What a basic patch on a ribonuclease P protein asks of an antibody

What should an antibody do with a phenylalanine that sits on a helix among arginines and lysines? That is the most distinctive residue of the site studied here, on the ribonuclease P protein component from Rhodobacterales. In bacteria this protein assists the RNA subunit that trims the 5' end of precursor tRNAs. Every structure, contact and binding effect below is predicted by computation; none has been measured.

The target sequence, which may be one domain of the protein: MTPPEAPVDGKNHPGDMPPAASVCAPEPLTVLRKRSDFLKAARACRQGTSSMMVQARKRAPDEANGIRVGFTCSKKVGNAVARNRAKRRLREAARAVLPVNGQDGWDYVLIGRAEVTAARPFDLLAADLRYALRKIHGAGT

The starting antibody, heavy and light variable domains: VH: QVQLQESGPGLVKPSETLSLTCSISGVSIRSQDLSWIRQSPGKGLEWIGYIDVIMDTVYNPSLKSRLTISVDTSKNQFSLKITSVTAADTAVYYCASEEHYDFEEDEYWGQGTPVTVSS VL: EIVLTQSPATLSVSPGGRASLSCRASQSIYDGLSWYQQKPGQAPRLVIYGDSKRATDISPRFSGSRSGTDFNLTISRMQSGDFAVYFCQQSQSRHITFGQGTKLEIK

Here is the predicted structure of the unmutated complex.
Amino acid sequence: MTPPEAPVDGKNHPGDMPPAASVCAPEPLTVLRKRSDFLKAARACRQGTSSMMVQARKRAPDEANGIRVGFTCSKKVGNAVARNRAKRRLREAARAVLPVNGQDGWDYVLIGRAEVTAARPFDLLAADLRYALRKIHGAGT
Amino acid sequence: QVQLQESGPGLVKPSETLSLTCSISGVSIRSQDLSWIRQSPGKGLEWIGYIDVIMDTVYNPSLKSRLTISVDTSKNQFSLKITSVTAADTAVYYCASEEHYDFEEDEYWGQGTPVTVSS
Amino acid sequence: EIVLTQSPATLSVSPGGRASLSCRASQSIYDGLSWYQQKPGQAPRLVIYGDSKRATDISPRFSGSRSGTDFNLTISRMQSGDFAVYFCQQSQSRHITFGQGTKLEIK
């Protein structure tokens, strides 16, 4: 069963997320900057939440290593301050969540929703990202 | 070269549904935030609504109960429906798109299509 | 809803002159005010966005400014192609609104 929206389920909101318990440290996050990489992710897996959309693409074996992440927010939906704040908050959530719950060799694009992304308590924002990753990775890889 | 073109009936009877389609060429609709705008005779511009790359919609509150904006990615088209039209819905209708994933401001407009609501 | 009130309704300017068009917002706007140019029989064209940033291929003769809730579009050294109707538009709110327009015509 898909878990409920994170705000009503505190089980997925640890205040301090420990590093992944593995023999190897995860690769550092790289920020996507090329339009073509965003478009490739847009054609791949996606999972919506109340505070963000997550797009995810598994790279070919001969592409760069590590986890890569991009951030967008519609220019038409809010003001520039709200869009910039939303992107900043998504970046913080990605730094907290993707090293543990992301997969090496994948691109992720986090798409902000005006007002909601900026206003949501951080624990719940991070829980939304964890939920999206569980749905993307737990269902088929 | 990105181009947008509106199409649909130019005449609609009162109480019926206005239905318009916007065809996009030169870019994938999947990368675009999409809008409908109208301009009444002798009046300024009125934003009808938009639908973004994640299919979130925002509608003009004065029209919201009568509006549907939808996207057909396989045809690279998006559409507008306004139900229960009246003479107040007579206008030139424009579709527009904005590149979502571009770090530059790229905005494209159709040429506009006149729609008259008349008995 | 954010109401945008433009003035004057019509502004007459000689070729080579300078025009200043006003847009007043009913609420504060930050980086969300745009200006559009519309010539007869054409769709609107974005001129200024983010209060003061010029759109692609727009001459530096166009400049936008903000003072509180008052916004201005200034066009220097008016050329024949600058005579049109100009609209301000706000995207501060997700419910986008336009001003009613200012017609800029040859004096």
């Amino acid at each position: 069963m898909t878990p409920p929206e994170a705000p009503v389920d505190g089980k997925n909101h640890p205040g301090d997320m420990p590093p992944a318990a593995s023999v190897c440290a995860p690769e550092p996050l790289t920020v996507l900057r090329k339009r073509s990489d965003f478009l490739k992710a847009a054609r791949a897996c996606r999972q919506g939440t109340s505070s963000m959309m997550v797009q995810a693409r598994k790279r070919a074996p001969d592409e760069a290593n590590g986890i890569r992440v991009g951030f967008t927010c519609s220019k038409k939906v809010g003001n520039a301050v709200a869009r910039n704040r939303a992107k900043r908050r998504l970046r913080e959530a990605a730094r907290a969540v993707l090293p543990v719950n992301g997969q090496d060799g994948w691109d992720y694009v986090l798409i902000g929703r005006a007002e909601v992304t900026a206003a949501r308590p951080f624990d719940l924002l991070a829980a939304d990202l964890r939920y999206a990753l569980r749905k993307i990775h737990g269902a088929g890889t | 070269q990105v181009q947008l073109q509106e199409s649909g009936p130019g005449l609609v009877k009162p109480s019926e549904t206005l239905s318009l389609t916007c065809s996009i060429s030169g870019v994938s609709i999947r990368s675009q935030d999409l809008s409908w705008i109208r301009q009444s005779p002798g009046k300024g511009l009125e934003w009808i609504g938009y639908i973004d790359v994640i299919m979130d919609t925002v509608y003009n509150p004065s029209l919201k109960s009568r509006l549907t904006i939808s996207v057909d990615t396989s045809k690279n088209q998006f559409s507008l429906k306004i139900t229960s039209v009246t003479a107040a819905d007579t206008a030139v209708y424009y579709c527009a798109s904005e590149e979502h994933y571009d770090f530059e401001e790229d905005e494209y407009w159709g040429q506009g299509t006149p729609v008259t609501v008349s008995s | 809803e954010i109401v945008l009130t433009q003035s004057p309704a019509t502004l007459s300017v000689s070729p080579g002159g300078r025009a200043s068009l006003s847009c007043r917002a009913s609420q504060s706007i930050y980086d969300g005010l745009s200006w559009y140019q519309q010539k007869p029989g054409q769709a609107p064209r974005l001129v200024i966005y983010g209060d003061s940033k010029r759109a692609t291929d727009i001459s530096p003769r166009f400049s936008g400014s903000r003072s509180g809730t008052d916004f201005n579009l200034t066009i220097s050294r008016m050329q024949s192609g600058d005579f049109a109707v100009y609209f301000c538009q706000q995207s501060q709110s997700r419910h986008i609104t336009f001003g009613q327009g200012t017609k800029l015509e040859i004096k």

Antibody residues are counted sequentially along each chain. The phenylalanine is the target's F38, and the target's R35, R46, K75, K76 and R113 supply positive charge around it. In the starting design, heavy Y101 and F103 cover F38, heavy E99 pairs with R35, and heavy D56 pairs with R113. The light chain adds lighter contacts at the target's N79, A80 and K76. From here, each variant is compared with the parent, meaning the best design so far.

What happens when a small polar residue in CDR-H1 becomes a larger greasy one, S31L in the heavy chain? The variant ranks level with the parent, which is kept. Heavy S31 only brushes the target's L39, while L31 packs against it. Heavy V53 also gains a backbone hydrogen bond to R46, and heavy E105 a salt bridge with K75. These look like gains, yet the prediction shows no net benefit, and the contacts do not say why.

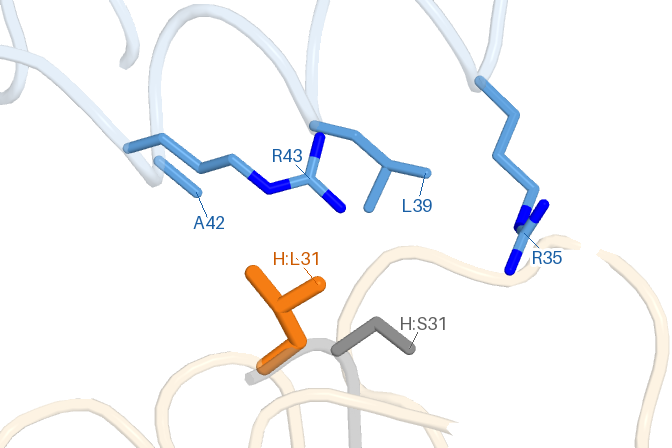
Heavy S31L near the target's R35, L39, A42 and R43, with the old side chain in gray, the new one in orange and the target's residues in blue. Only one of the repeated predictions is pictured each time, with dashes for its possible hydrogen bonds; only those that persist from model to model count as bonds in the text.

Can the middle of CDR-H3 take an acid, H100D in the heavy chain? This variant ranks worse, so the parent stays. Heavy H100 hydrogen-bonds to the target's T72 and packs on T72, C73 and S74. The model does not place D100 with confidence, so its new contacts cannot be read. A plausible reason is that the added negative charge suits these uncharged neighbors poorly.

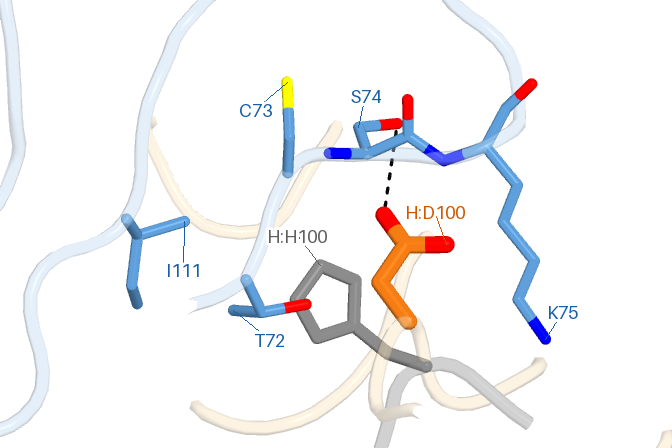
Heavy H100D beside the target's T72, C73, S74, K75 and I111.

And an acid in CDR-H2, I54E in the heavy chain? Predicted affinity is far lower, and the parent is unchanged. Heavy I54 lies against the target's M53, I111 and R113. One might expect R113 to welcome a glutamate, but E54 has no reliable position in the model. Perhaps placing a charge beside the nonpolar M53 and I111 costs more than R113 can repay.

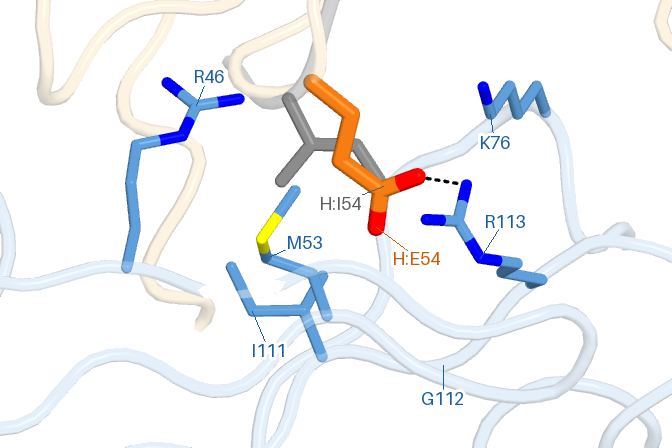
Heavy I54E facing the target's R46, M53, K76, I111, G112 and R113.

Is a salt bridge in CDR-H3 indispensable? Consider E99T in the heavy chain. It comes out about even with the parent, which carries on. Heavy E99 forms a salt bridge with the target's R35, and its backbone hydrogen-bonds to K75. T99 keeps only a hydrogen bond to R35. Elsewhere heavy R30 gains contacts with A44 and R46, while the heavy D33 bond to S74 disappears. Heavy D106 now pairs with R35, which may explain why losing the glutamate costs so little.

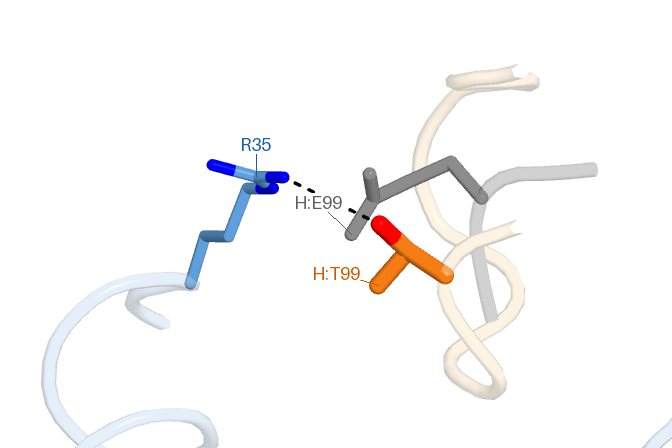
Heavy E99T next to the target's R35.

How much can one hydroxyl matter? The mutation Y101F in the heavy chain removes just that from CDR-H3. The variant is inferior by the score, and the parent holds. Heavy Y101 packs on the target's F38, L39, A42 and T72 and hydrogen-bonds to Q55. The pose of F101 is uncertain, but phenylalanine has no side-chain group to replace the bond to Q55. That loss is a reasonable suspect in this parent.

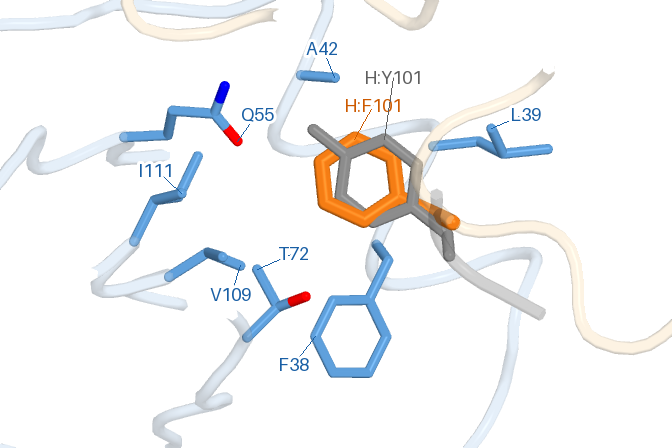
Heavy Y101F among the target's F38, L39, A42, Q55, T72, V109 and I111.

Would the light chain gain from an aromatic ring in CDR-L1, D31F? It is computed to be unfavorable, so the parent remains. Light D31 rests on the target's A80. F31 cannot be placed confidently, so there is no new contact to weigh. The variant does give up a negative charge facing a strongly basic surface, and that probably counts against it.

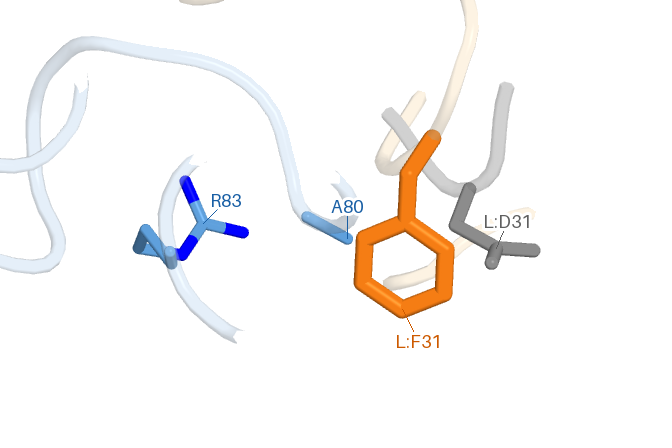
Light D31F close to the target's A80 and R83.

Return to position 100 of the heavy chain: what does a neutral amide do there, H100N? This variant ranks better and becomes the new parent. The side chain of N100 hydrogen-bonds to T72 and to the backbone of C73, and its own backbone also bonds to T72. Heavy R30 now reaches A42, A44 and R46. In exchange, heavy Y101 loses A42 and its bond to Q55, and light D31 loses A80. Asparagine is close to aspartate in size but uncharged, so polarity without charge is a likely reason for the different result.

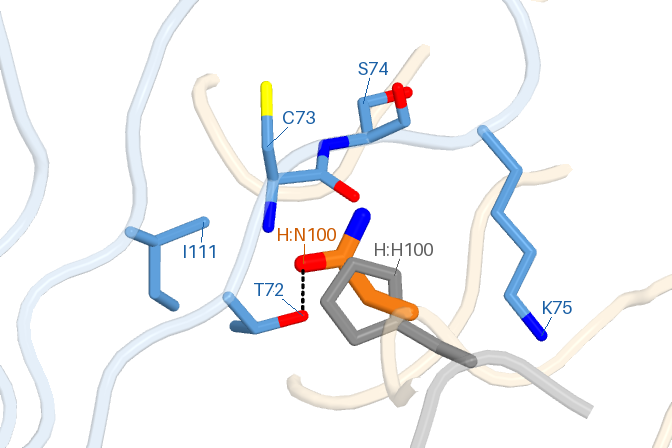
Heavy H100N alongside the target's T72, C73, S74, K75 and I111.

What of a big ring in CDR-H2, D52F in the heavy chain? It is expected to reduce affinity greatly, and the parent is retained. Heavy D52 makes only slight contact with the target's S74 and V77, so little is given up. F52 gets no dependable pose. The ring may simply be too bulky for this spot, though the model does not show a clash we could point to.

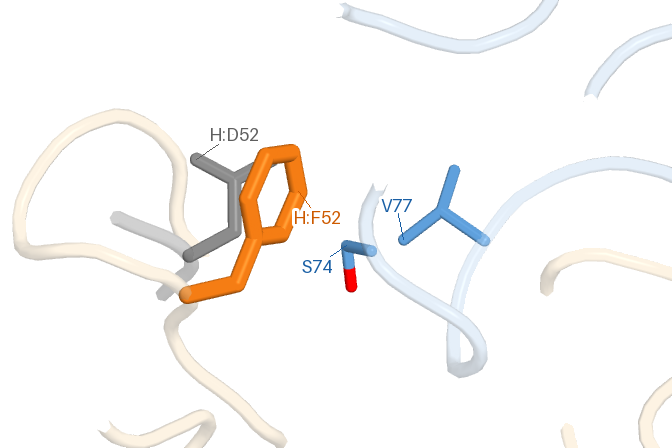
Heavy D52F opposite the target's S74 and V77.

Does the aspartate after Y101 earn its place? Try D102S in the heavy chain. The variant ranks worse, and the parent continues. In this parent heavy D102 forms a salt bridge with the target's K87. S102 has only a backbone hydrogen bond to K75, and heavy Y101 loses its bonds to F38 and K75. Serine carries no charge, so the missing pairing with a lysine is the simplest explanation.

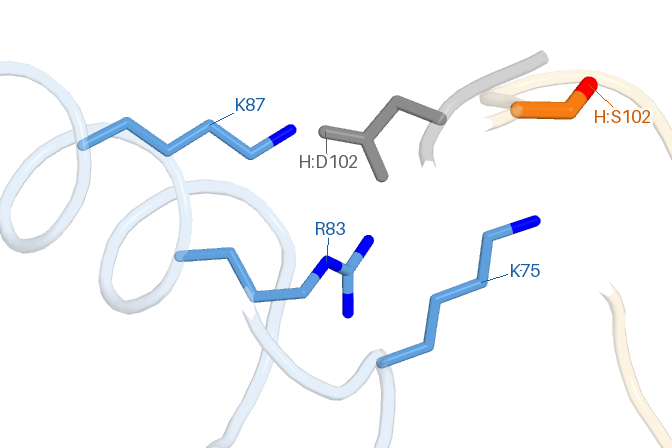
Heavy D102S by the target's K75, R83 and K87.

What if two mutations arrive together, I54S in the heavy chain + Q92E in the light chain? The pair is superior by the score and becomes the parent. S54 keeps contact with R113 but drops M52, M53 and I111. Light Q92 hardly meets N79, whereas E92 hydrogen-bonds to it. Heavy S28 now packs on R43, heavy E98 pairs with K75, and light Y30 packs on N79. Added negative charge on a basic surface may help, but the two mutations were never separated, so neither can claim the gain.

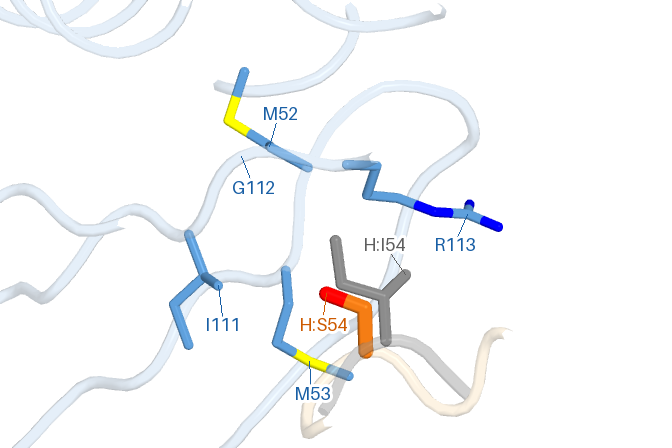
Heavy I54S, from the variant that also carries light Q92E, near the target's M52, M53, I111, G112 and R113.

Position 52 of the heavy chain again: how does a mid-sized greasy side chain fare, D52L? Its predicted affinity is higher, and it takes over as the parent. Where D52 touched S74 only lightly, L52 packs on S74 and K76. Heavy D56 gains packing on R113 and a hydrogen bond to the backbone of A114, while S54 loses R113 and heavy E98 loses K75. Leucine plausibly adds nonpolar contact with less bulk than phenylalanine.

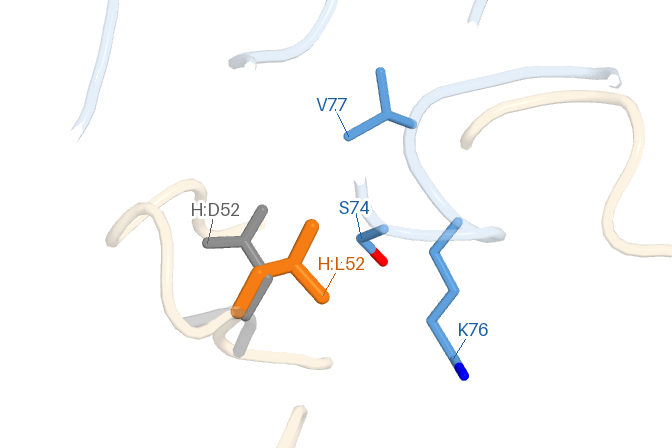
Heavy D52L against the target's S74, K76 and V77.

Does position 101 of the heavy chain need a ring at all? Y101I tests that. The variant scores much like the parent, which stays in place. Y101 here packs on F38, L39 and T72, its side chain bonds to the backbone of F38, and its backbone bonds to K75. I101 loses both bonds but packs on R35, F38, L39 and T72. Heavy N100 and D102 also lose contacts, with S74 and K75. Preserved nonpolar packing may be what balances the account.

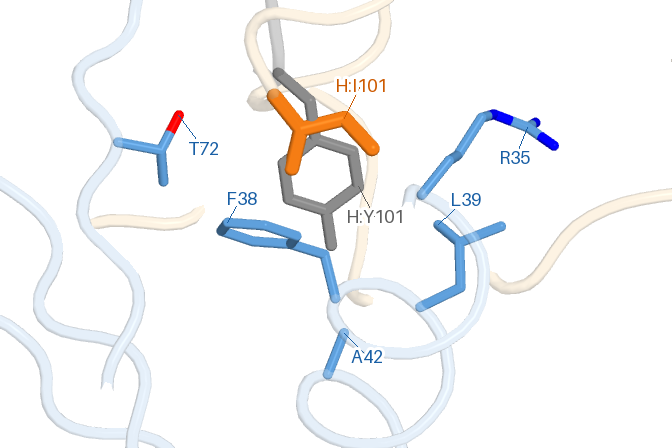
Heavy Y101I around the target's R35, F38, L39, A42 and T72.

Could position 54 of the heavy chain use more contact, S54Y? This mutation is predicted to be strongly unfavorable, and the parent is kept. S54 skims M53, I111, G112 and R113; Y54 packs on M53 and R113. Heavy V53 even gains I111, and Y101 regains Q55, though D56 loses A114 and the backbone of Y101 loses K75. The contact list does not account for so large a drop. Tyrosine's size is a possible culprit.

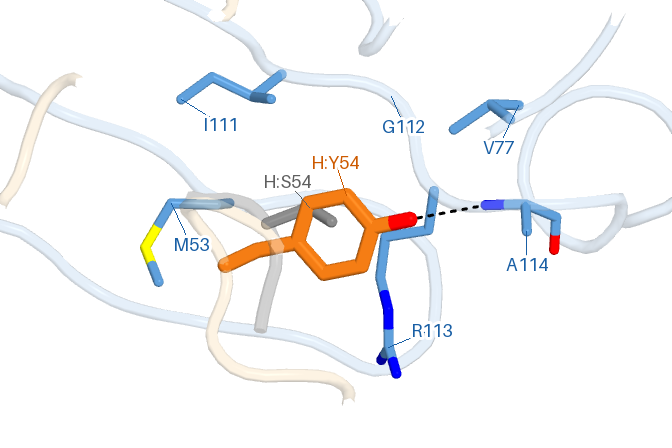
Heavy S54Y at the target's M53, V77, I111, G112, R113 and A114.

Now ask an old question of a new parent: Y101F in the heavy chain. This time the variant ranks about equal, and the parent is not replaced. F101 packs on R35, F38 and L39, but loses T72 and the bonds to F38 and K75. In this parent Y101 had no bond to Q55 to lose, which may be why the hydroxyl matters less than before.

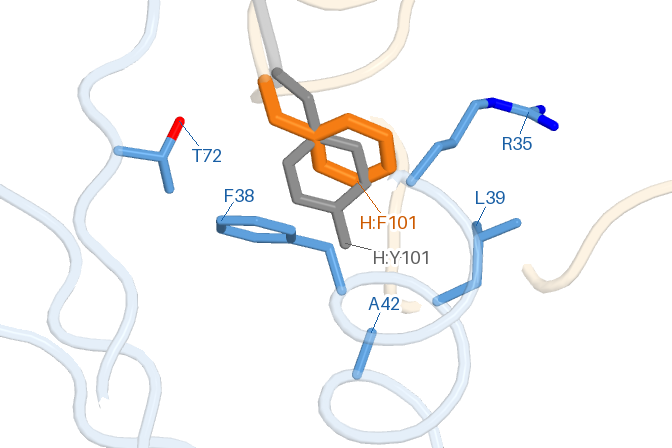
Heavy Y101F with the target's R35, F38, L39, A42 and T72.

So which design leads? It is the one carrying H100N + I54S + D52L in the heavy chain and Q92E in the light chain, and it ranks far better than the start.

The leading design, heavy and light: VH: QVQLQESGPGLVKPSETLSLTCSISGVSIRSQDLSWIRQSPGKGLEWIGYILVSMDTVYNPSLKSRLTISVDTSKNQFSLKITSVTAADTAVYYCASEENYDFEEDEYWGQGTPVTVSS VL: EIVLTQSPATLSVSPGGRASLSCRASQSIYDGLSWYQQKPGQAPRLVIYGDSKRATDISPRFSGSRSGTDFNLTISRMQSGDFAVYFCQQSESRHITFGQGTKLEIK

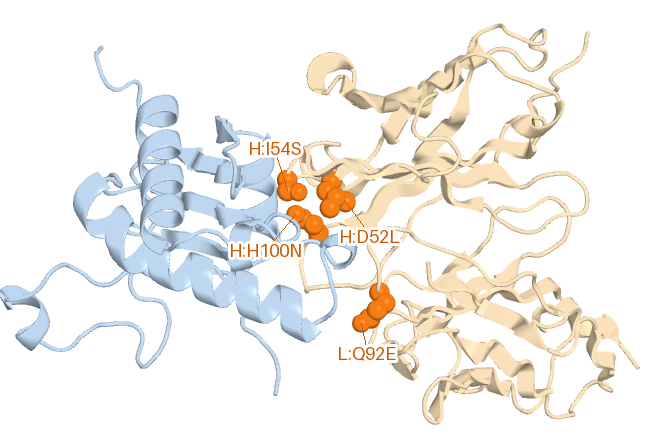
The whole complex, with the target in pale blue, the antibody in pale orange and the side chains that differ from the start shown as orange spheres.

What, then, does this target want from a binder? The predictions favor acids that meet its basic residues: in the leading design heavy E99 pairs with R35, D102 with K75 and K87, E105 with K75, D56 with R113, and light D31 with R83. Of these, D102 and light D31 are supported by losses on replacement, while E99 gives way to threonine at little cost. Around F38 and L39 they favor nonpolar packing from heavy position 101, where tyrosine is a sound choice but its hydroxyl matters only in some contexts. Heavy position 100 favors a small, neutral, polar side chain beside T72 and C73, and an acid there is best avoided. Heavy position 52 favors leucine over aspartate and disfavors phenylalanine. At heavy position 54, avoid glutamate and tyrosine; serine looks acceptable, though its own benefit is unproven because it came with light E92. Charge helps here when it meets a partner, and added bulk or extra contacts do not guarantee a better prediction.